The target is the LexA repressor from Pseudomonadota.

Target sequence: MLRITTRQQEILEFIRNALENFGAPPTRAEIATAFGFASHNAAEEHLRALARKGLITLEPGSARGIRLVEQLGLPLIGSVADRQCRRR

Starting nanobody binder, numbered sequentially along the chain: EVQLVESGGGQVETGGSLRLSCQASGSTSSILVMAWFRQRPGKEREFVATILIGSGSATYGSSVKGRFTISRDNAKSTVYLQMNSLKPEDTAVYYCYAYSRGGESWGQGTQVTVSS

The two are predicted to dock like this:
């Protein structure tokens, strides 16, 4: 069972919604502003923590190089099954 | 594009309360997060609170946690900042922020003045 903090869940939700609705993830700077982080480096630390847990991948040198591992139809903690069931 | 208009600022005595509103217009269905920042006299803009529009999950800056509450009314495309137990140090211009399809948007700001 994958454990993530409330902060990690919020960041992941923000990234997921940007990808699903806009076709592109936020930049590190945009994440830092949206969550009130002190710097782009602070946002990067949170992103690397998510990547270490296998929830996202990070493309070096790309401002919008964040991808969800779960974008292939397997979102975290059972939420996908509920959403998919309700959309028929 | 999203436009943001803050309201509800004004003067209040120490220990008092105010409620700020930020109404979004334009492409509001695309807004993912809204937040409040403030700029105190002679200081840089600082984070106050953020709320995820979909889930309602909120995060607060340490100086306001326990005193301020951010909330949303998605039907009105509006977020609120309930400010309780106000201190003179809360005197600032308060800015609304949103992240949406076009990226980041900022409001014009509303002045809050807390007198001794």
């Amino acid at each position: 069972m994958l454990r993530i903090t409330t902060r990690q869940q919020e960041i992941l939700e923000f990234i997921r919604n940007a990808l699903e609705n806009f076709g592109a993830p936020p930049t590190r700077a945009e994440i830092a502003t949206a969550f009130g982080f002190a710097s782009h480096n602070a946002a990067e630390e949170h992103l690397r923590a998510l990547a270490r847990k296998g929830l996202i991948t990070l493309e070096p040198g790309s401002a919008r190089g964040i991808r969800l591992v779960e974008q292939l139809g397997l979102p975290l903690i059972g939420s996908v099954a509920d959403r998919q069931c309700r959309r028929r | 594009e999203v436009q943001l208009v803050e309201s509800g600022g004004g003067q209040v005595e120490t220990g008092g309360s105010l409620r700020l509103s930020c109404q979004a217009s334009g492409s509001t269905s695309s807004i993912l997060v809204m937040a409040w920042f403030r700029q105190r006299p002679g200081k840089e803009r600082e984070f106050v609170a953020t709320i995820l529009i979909g889930s309602g999950s909120a995060t607060y800056g340490s100086s306001v946690k326990g005193r301020f509450t951010i909330s949303r009314d998605n039907a009105k495309s509006t977020v609120y900042l309930q400010m309780n137990s106000l201190k003179p140090e809360d005197t600032a211009v308060y800015y609304c922020y949103a992240y949406s399809r076009g990226g980041e948007s900022w409001g014009q700001g509303t002045q809050v003045t807390v007198s001794s």

Every structure and binding outcome described here comes from computation rather than measurement.

## Design 1: CDR1 and CDR3

What do the binder mutations S30->K, L32->V and Y99->F do?

Prediction: Computed binding goes down. Binder position 30 shifts from target F22 to N21, the shorter V32 loses target A18, and F99 lacks the hydroxyl that bonded to target E30. No single mutation can be blamed, and the starting sequence remains the working design.

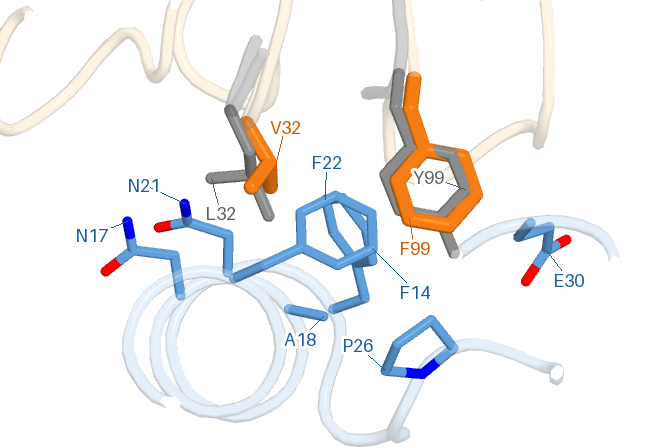
Y99->F and L32->V near target F14, F22 and E30, with old side chains gray, new ones orange and target residues blue. Only one of the repeated predictions is pictured each time, with dashes for its possible hydrogen bonds; the discussion ignores those that don't recur across predictions.

## Design 2: CDR1 and CDR2

How does the binder respond to L32->I, V33->A and S57->N?

Prediction: The set is predicted to be harmless but brings no gain, so it is dropped. I32 keeps leucine's partners and A33 still reaches target F14, suggesting some freedom among aliphatic side chains. N57 rests against target E10 without serine's hydrogen bond.

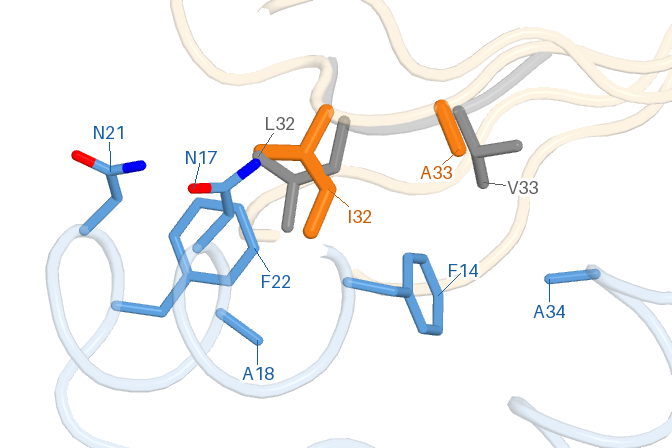
L32->I and V33->A beside target F14, N17, A18 and F22.

## Design 3: Larger side chains

What follows from L32->W, T50->R and S100->L?

Prediction: Predicted affinity falls sharply, and no reliable complex emerges. Binder L32 normally lies against target F14, N17, A18 and F22, T50 bonds to the target's A34 backbone, and S100 grazes target F22. The added bulk may not fit.

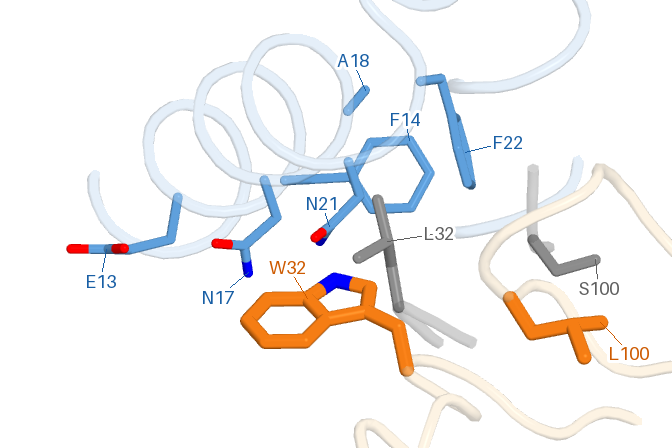
L32->W and S100->L with target F14, N17 and F22.

## Design 4: Within CDR2

Do L52->F, S57->G and A58->V help or hurt?

Prediction: They are predicted to be very harmful, leaving the binder's placement uncertain. A ring replaces the leucine lying against target E10, E13 and F35, and glycine removes the hydroxyl bonded to E10. Either could matter, while binder A58 has little contact to lose.

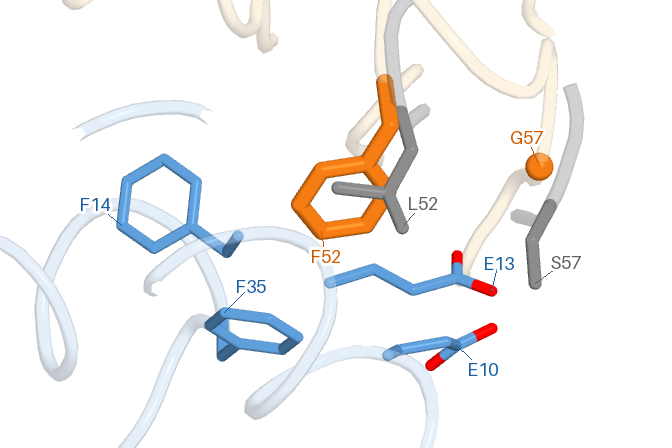
L52->F and S57->G near target E10, E13 and F35.

## Design 5: Across the loops

What happens with L32->V, G54->R and Y99->F?

Prediction: Computed binding goes up, and this becomes the working design. Where glycine had no stable partner, R54 in CDR2 lies along target N17 and forms a salt bridge with E20 on the same helix. V32 and F99 keep their hydrophobic contacts, and binder S30 gains a backbone hydrogen bond to target N21. Design 1 shares L32->V and Y99->F, which points to arginine as the likely benefit, although position 30 also differs.

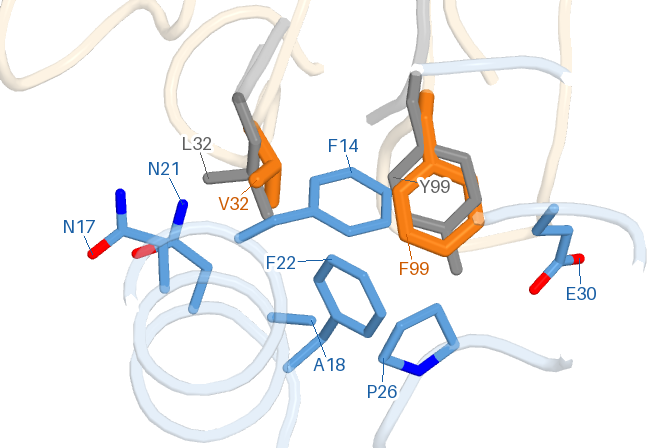
Y99->F and L32->V against target F14, A18, F22 and E30.

## Design 6: CDR2 and CDR3

How do S55->G, Y97->D and R101->P fare?

Prediction: They are predicted to impair binding severely, with no dependable binding arrangement. In the working design, S55 bonds to target E13, Y97 covers target T33 and A34, and R101 bonds to the target's N21 backbone. All three side chains change character, and proline may also reshape CDR3.

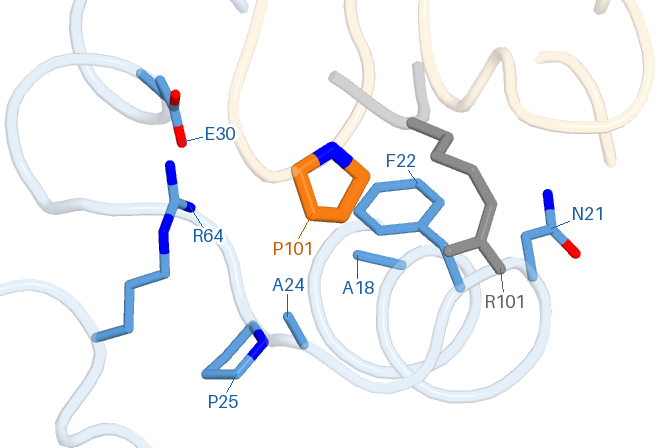
R101->P, overlaid on the earlier pose, near target N21 and F22.

## Design 7: Positions 30, 100 and 101

What is the effect of S30->F, S100->K and R101->N?

Prediction: Predicted affinity falls. F30 touches target N21 but loses the backbone hydrogen bond, while N101 keeps target F22 but no longer bonds to N21. K100 remains peripheral. Weaker anchoring at target N21 is a plausible cause.

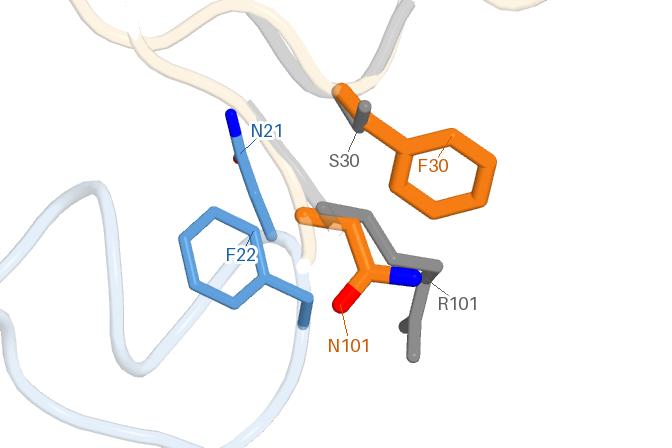
S30->F and R101->N beside target N21 and F22.

## Design 8: Positions 32, 54 and 55

Where do V32->M, R54->Y and S55->K lead?

Prediction: Computed binding goes down steeply. M32 keeps valine's partners. Y54 bonds to the target's F14 backbone but gives up the E20 salt bridge, and K55 replaces a hydrogen bond to target E13 with a salt bridge. Binder L52 and S30 also lose contacts. The new charge pair apparently cannot offset these losses.

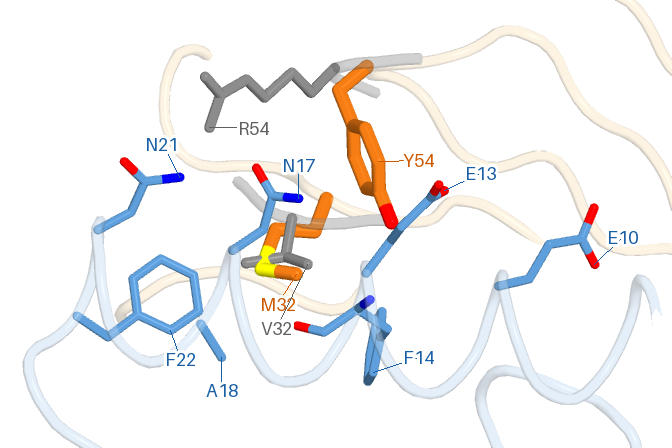
V32->M and R54->Y among target E13, F14, N17 and F22.

## Design 9: Glycine and proline

What comes of T50->G, A58->P and S100->G?

Prediction: The trio is predicted to be helpful and joins the working design. G50 gives up threonine's contacts with target A34, while P58 and G100 stay marginal. Elsewhere, binder R54 and S55 gain hydrogen bonds to target N17 and E13 respectively, and T59 loses its bond to target E10. Glycine and proline alter backbone freedom, so CDR2 may settle differently against the helix.

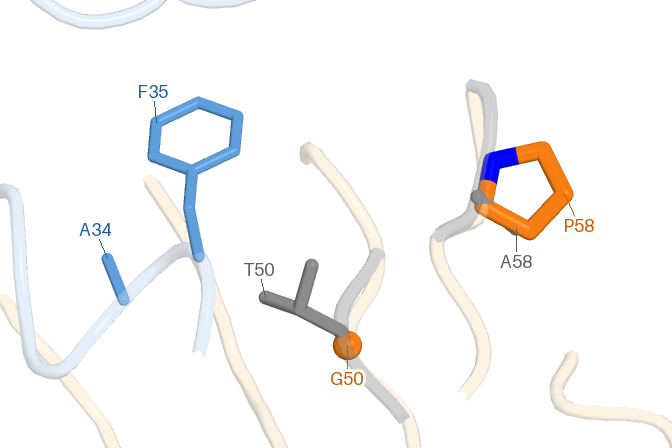
T50->G and A58->P with target A34 and F35.

## Design 10: Position 54

What does R54->S do alone?

Prediction: It is predicted to impair binding greatly. Serine hydrogen bonds to target E13 and N17 but loses arginine's bond to N21 and salt bridge with E20. Together with design 8, this suggests that the position needs both reach and positive charge.

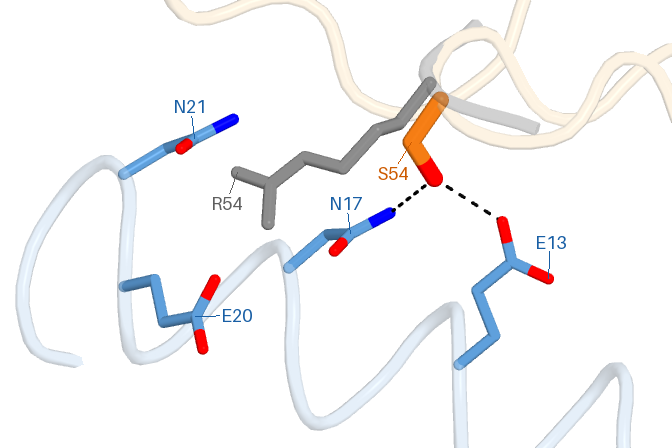
R54->S facing target E13, N17, E20 and N21.

## Design 11: Position 30

How does S30->K in CDR1 fare by itself?

Prediction: Predicted affinity rises, and K30 enters the working design. It keeps the backbone hydrogen bond to target N21 and now also leans against that residue, probably thanks to its longer side chain. Among other shifts, binder F99 trades target P26 for A18. Design 1 contains the same mutation, so a combination's result need not apply to each member.

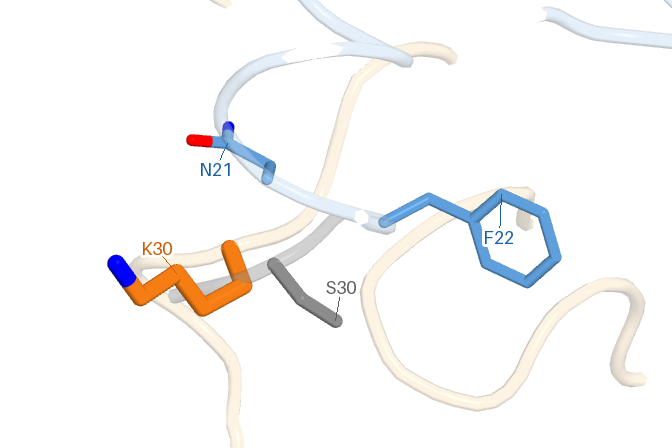
S30->K next to target N21 and F22.

## Design 12: Positions 55, 58 and 99

What changes with S55->Q, P58->Q and F99->V?

Prediction: Computed binding goes far down, and the complex is poorly defined. Valine is probably too small to span target F14, A18, F22 and E30 as F99 does. Replacing S55, which bonds to target E13, or the rigid P58 may also contribute.

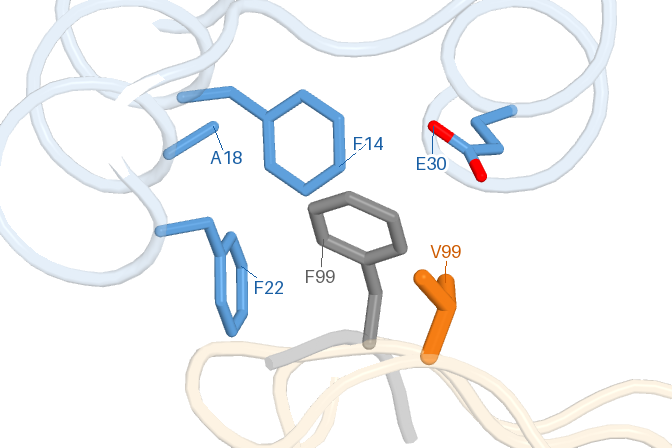
F99->V amid target F14, A18, F22 and E30.

## Design 13: Less polar side chains

Do S29->A, Y97->F and R101->F suit this surface?

Prediction: They are predicted to be highly harmful, with no trustworthy placement of the binder. Binder S29 and R101 only brush the target at this stage, and Y97 rests on target T33. These modest contacts do not explain so large a loss.

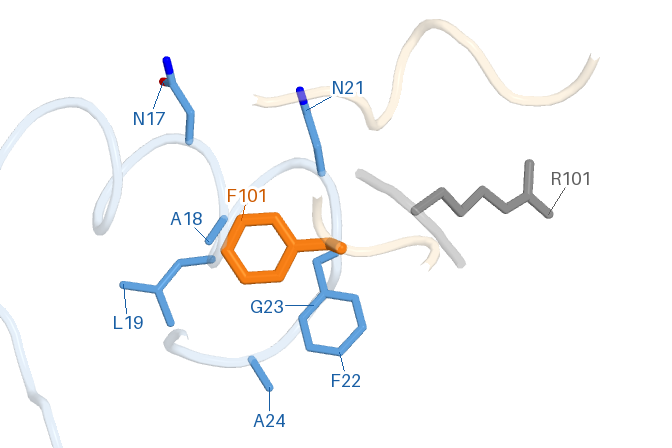
R101->F, superimposed on the earlier pose, near target N21, F22 and G23.

## Design 14: Aliphatic side chains

What results from V33->I, T59->L and Y97->A?

Prediction: Predicted affinity falls a long way, and the binder finds no clear seat. Alanine removes the ring lying on target T33, and isoleucine may crowd target F14, which V33 touches. Binder T59 is only loosely engaged. The individual effects cannot be separated.

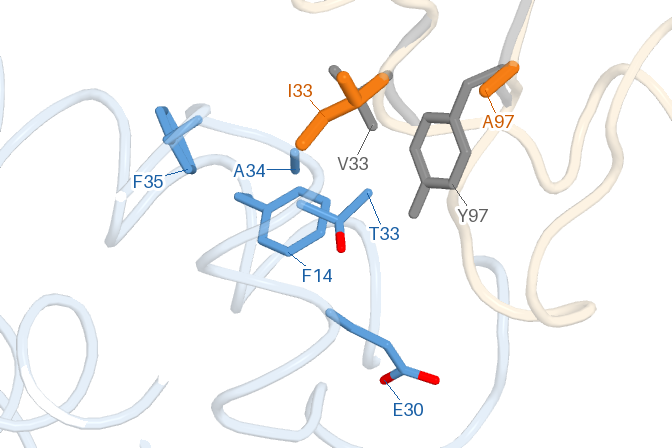
V33->I and Y97->A, placed on the earlier pose, with target F14, T33 and A34.

## Design 15: Positions 29, 59 and 103

How do S29->D, T59->H and G103->A affect the complex?

Prediction: Computed binding goes down markedly. H59 gains a bond to the target's A34 backbone and contact with F35, D29 stays peripheral, and A103 drifts from target F22. Binder F99 loses target A18, but the contacts offer no clear reason for a drop this large.

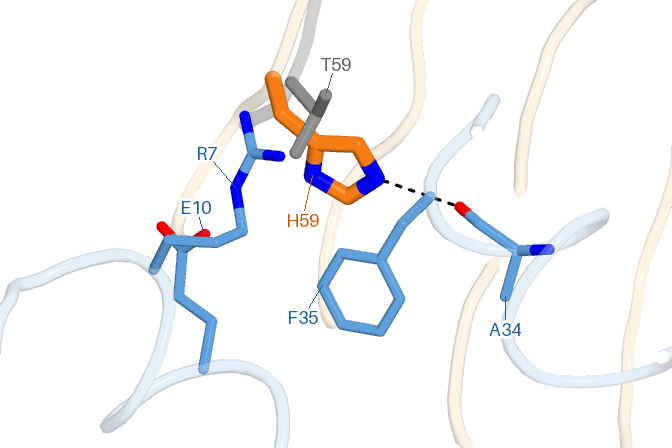
T59->H near target R7, E10, A34 and F35.

## Design 16: Position 52

What does L52->Y in CDR2 do?

Prediction: This single mutation is predicted to be very harmful, leaving no credible bound structure. Leucine nestles among target E10, E13 and F14, where a rigid aromatic ring may be too large. Phenylalanine in design 4 fits that reading.

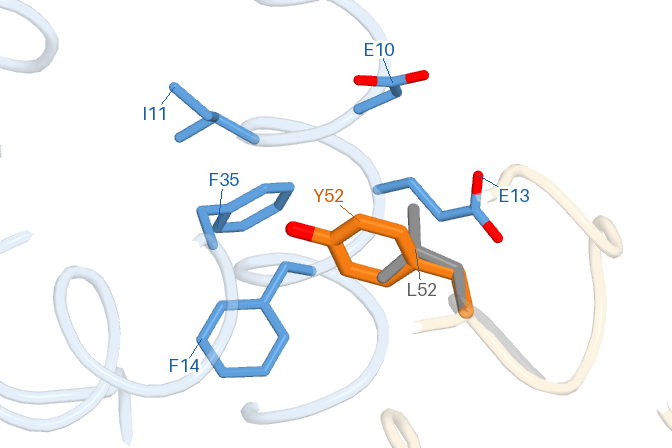
L52->Y, overlaid on the earlier pose, among target E10, E13 and F14.

## Design 17: Positions 58, 97 and 101

What happens with P58->A, Y97->F and R101->V?

Prediction: They are predicted to impair binding strongly, and the binder's position is unresolved. Binder P58 and R101 hardly meet the target, and F97 retains the ring that lay on target T33, so contacts explain little. Design 13 also changes Y97 and R101, hinting that one or both support CDR3's shape.

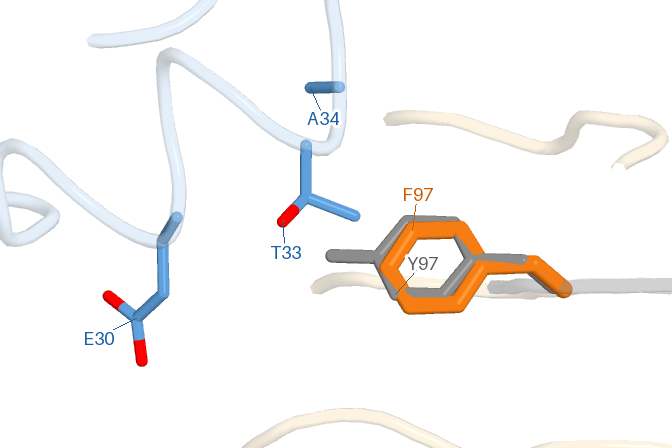
Y97->F, set on the earlier pose, beside target E30, T33 and A34.

## What the target wants

Design 11 is the best overall, with computed binding far above the start. It carries S30->K, L32->V, T50->G, G54->R, A58->P, Y99->F and S100->G.

Final sequence: EVQLVESGGGQVETGGSLRLSCQASGSTSKIVVMAWFRQRPGKEREFVAGILIRSGSPTYGSSVKGRFTISRDNAKSTVYLQMNSLKPEDTAVYYCYAFGRGGESWGQGTQVTVSS

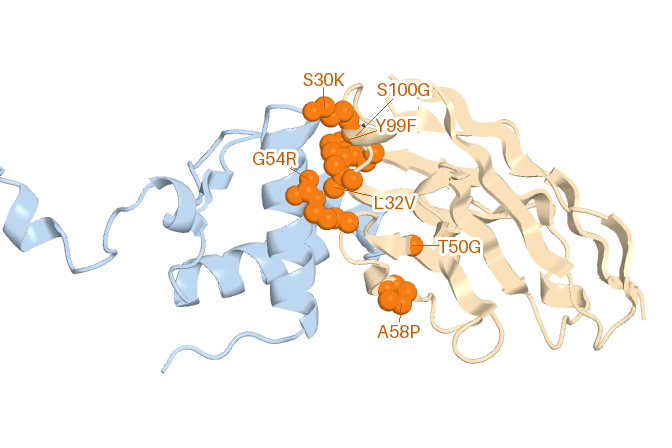
The final complex, with the target pale blue, the binder pale orange and mutated side chains as orange spheres.

The predictions favor a hydrophobic center around target F14 and F22, supplied by the binder's aliphatic V32, V33 and L52 and aromatic F99. Binder Y97 and framework F37, F47 and W106 cover target T33, F35 and G36.

Around that center, they favor a long, positive side chain at binder position 54 for target E20, lysine at 30 against target N21, and small hydrogen-bonding residues at 55 and 57 for target E13 and E10. Only K30, L52 and R54 have support from single mutations.

They disfavor an aromatic ring at binder position 52 and the loss of arginine at 54. Less certainly, since these mutations come in groups, they also disfavor bulk at 32, a small residue at 99, and replacing Y97 or R101.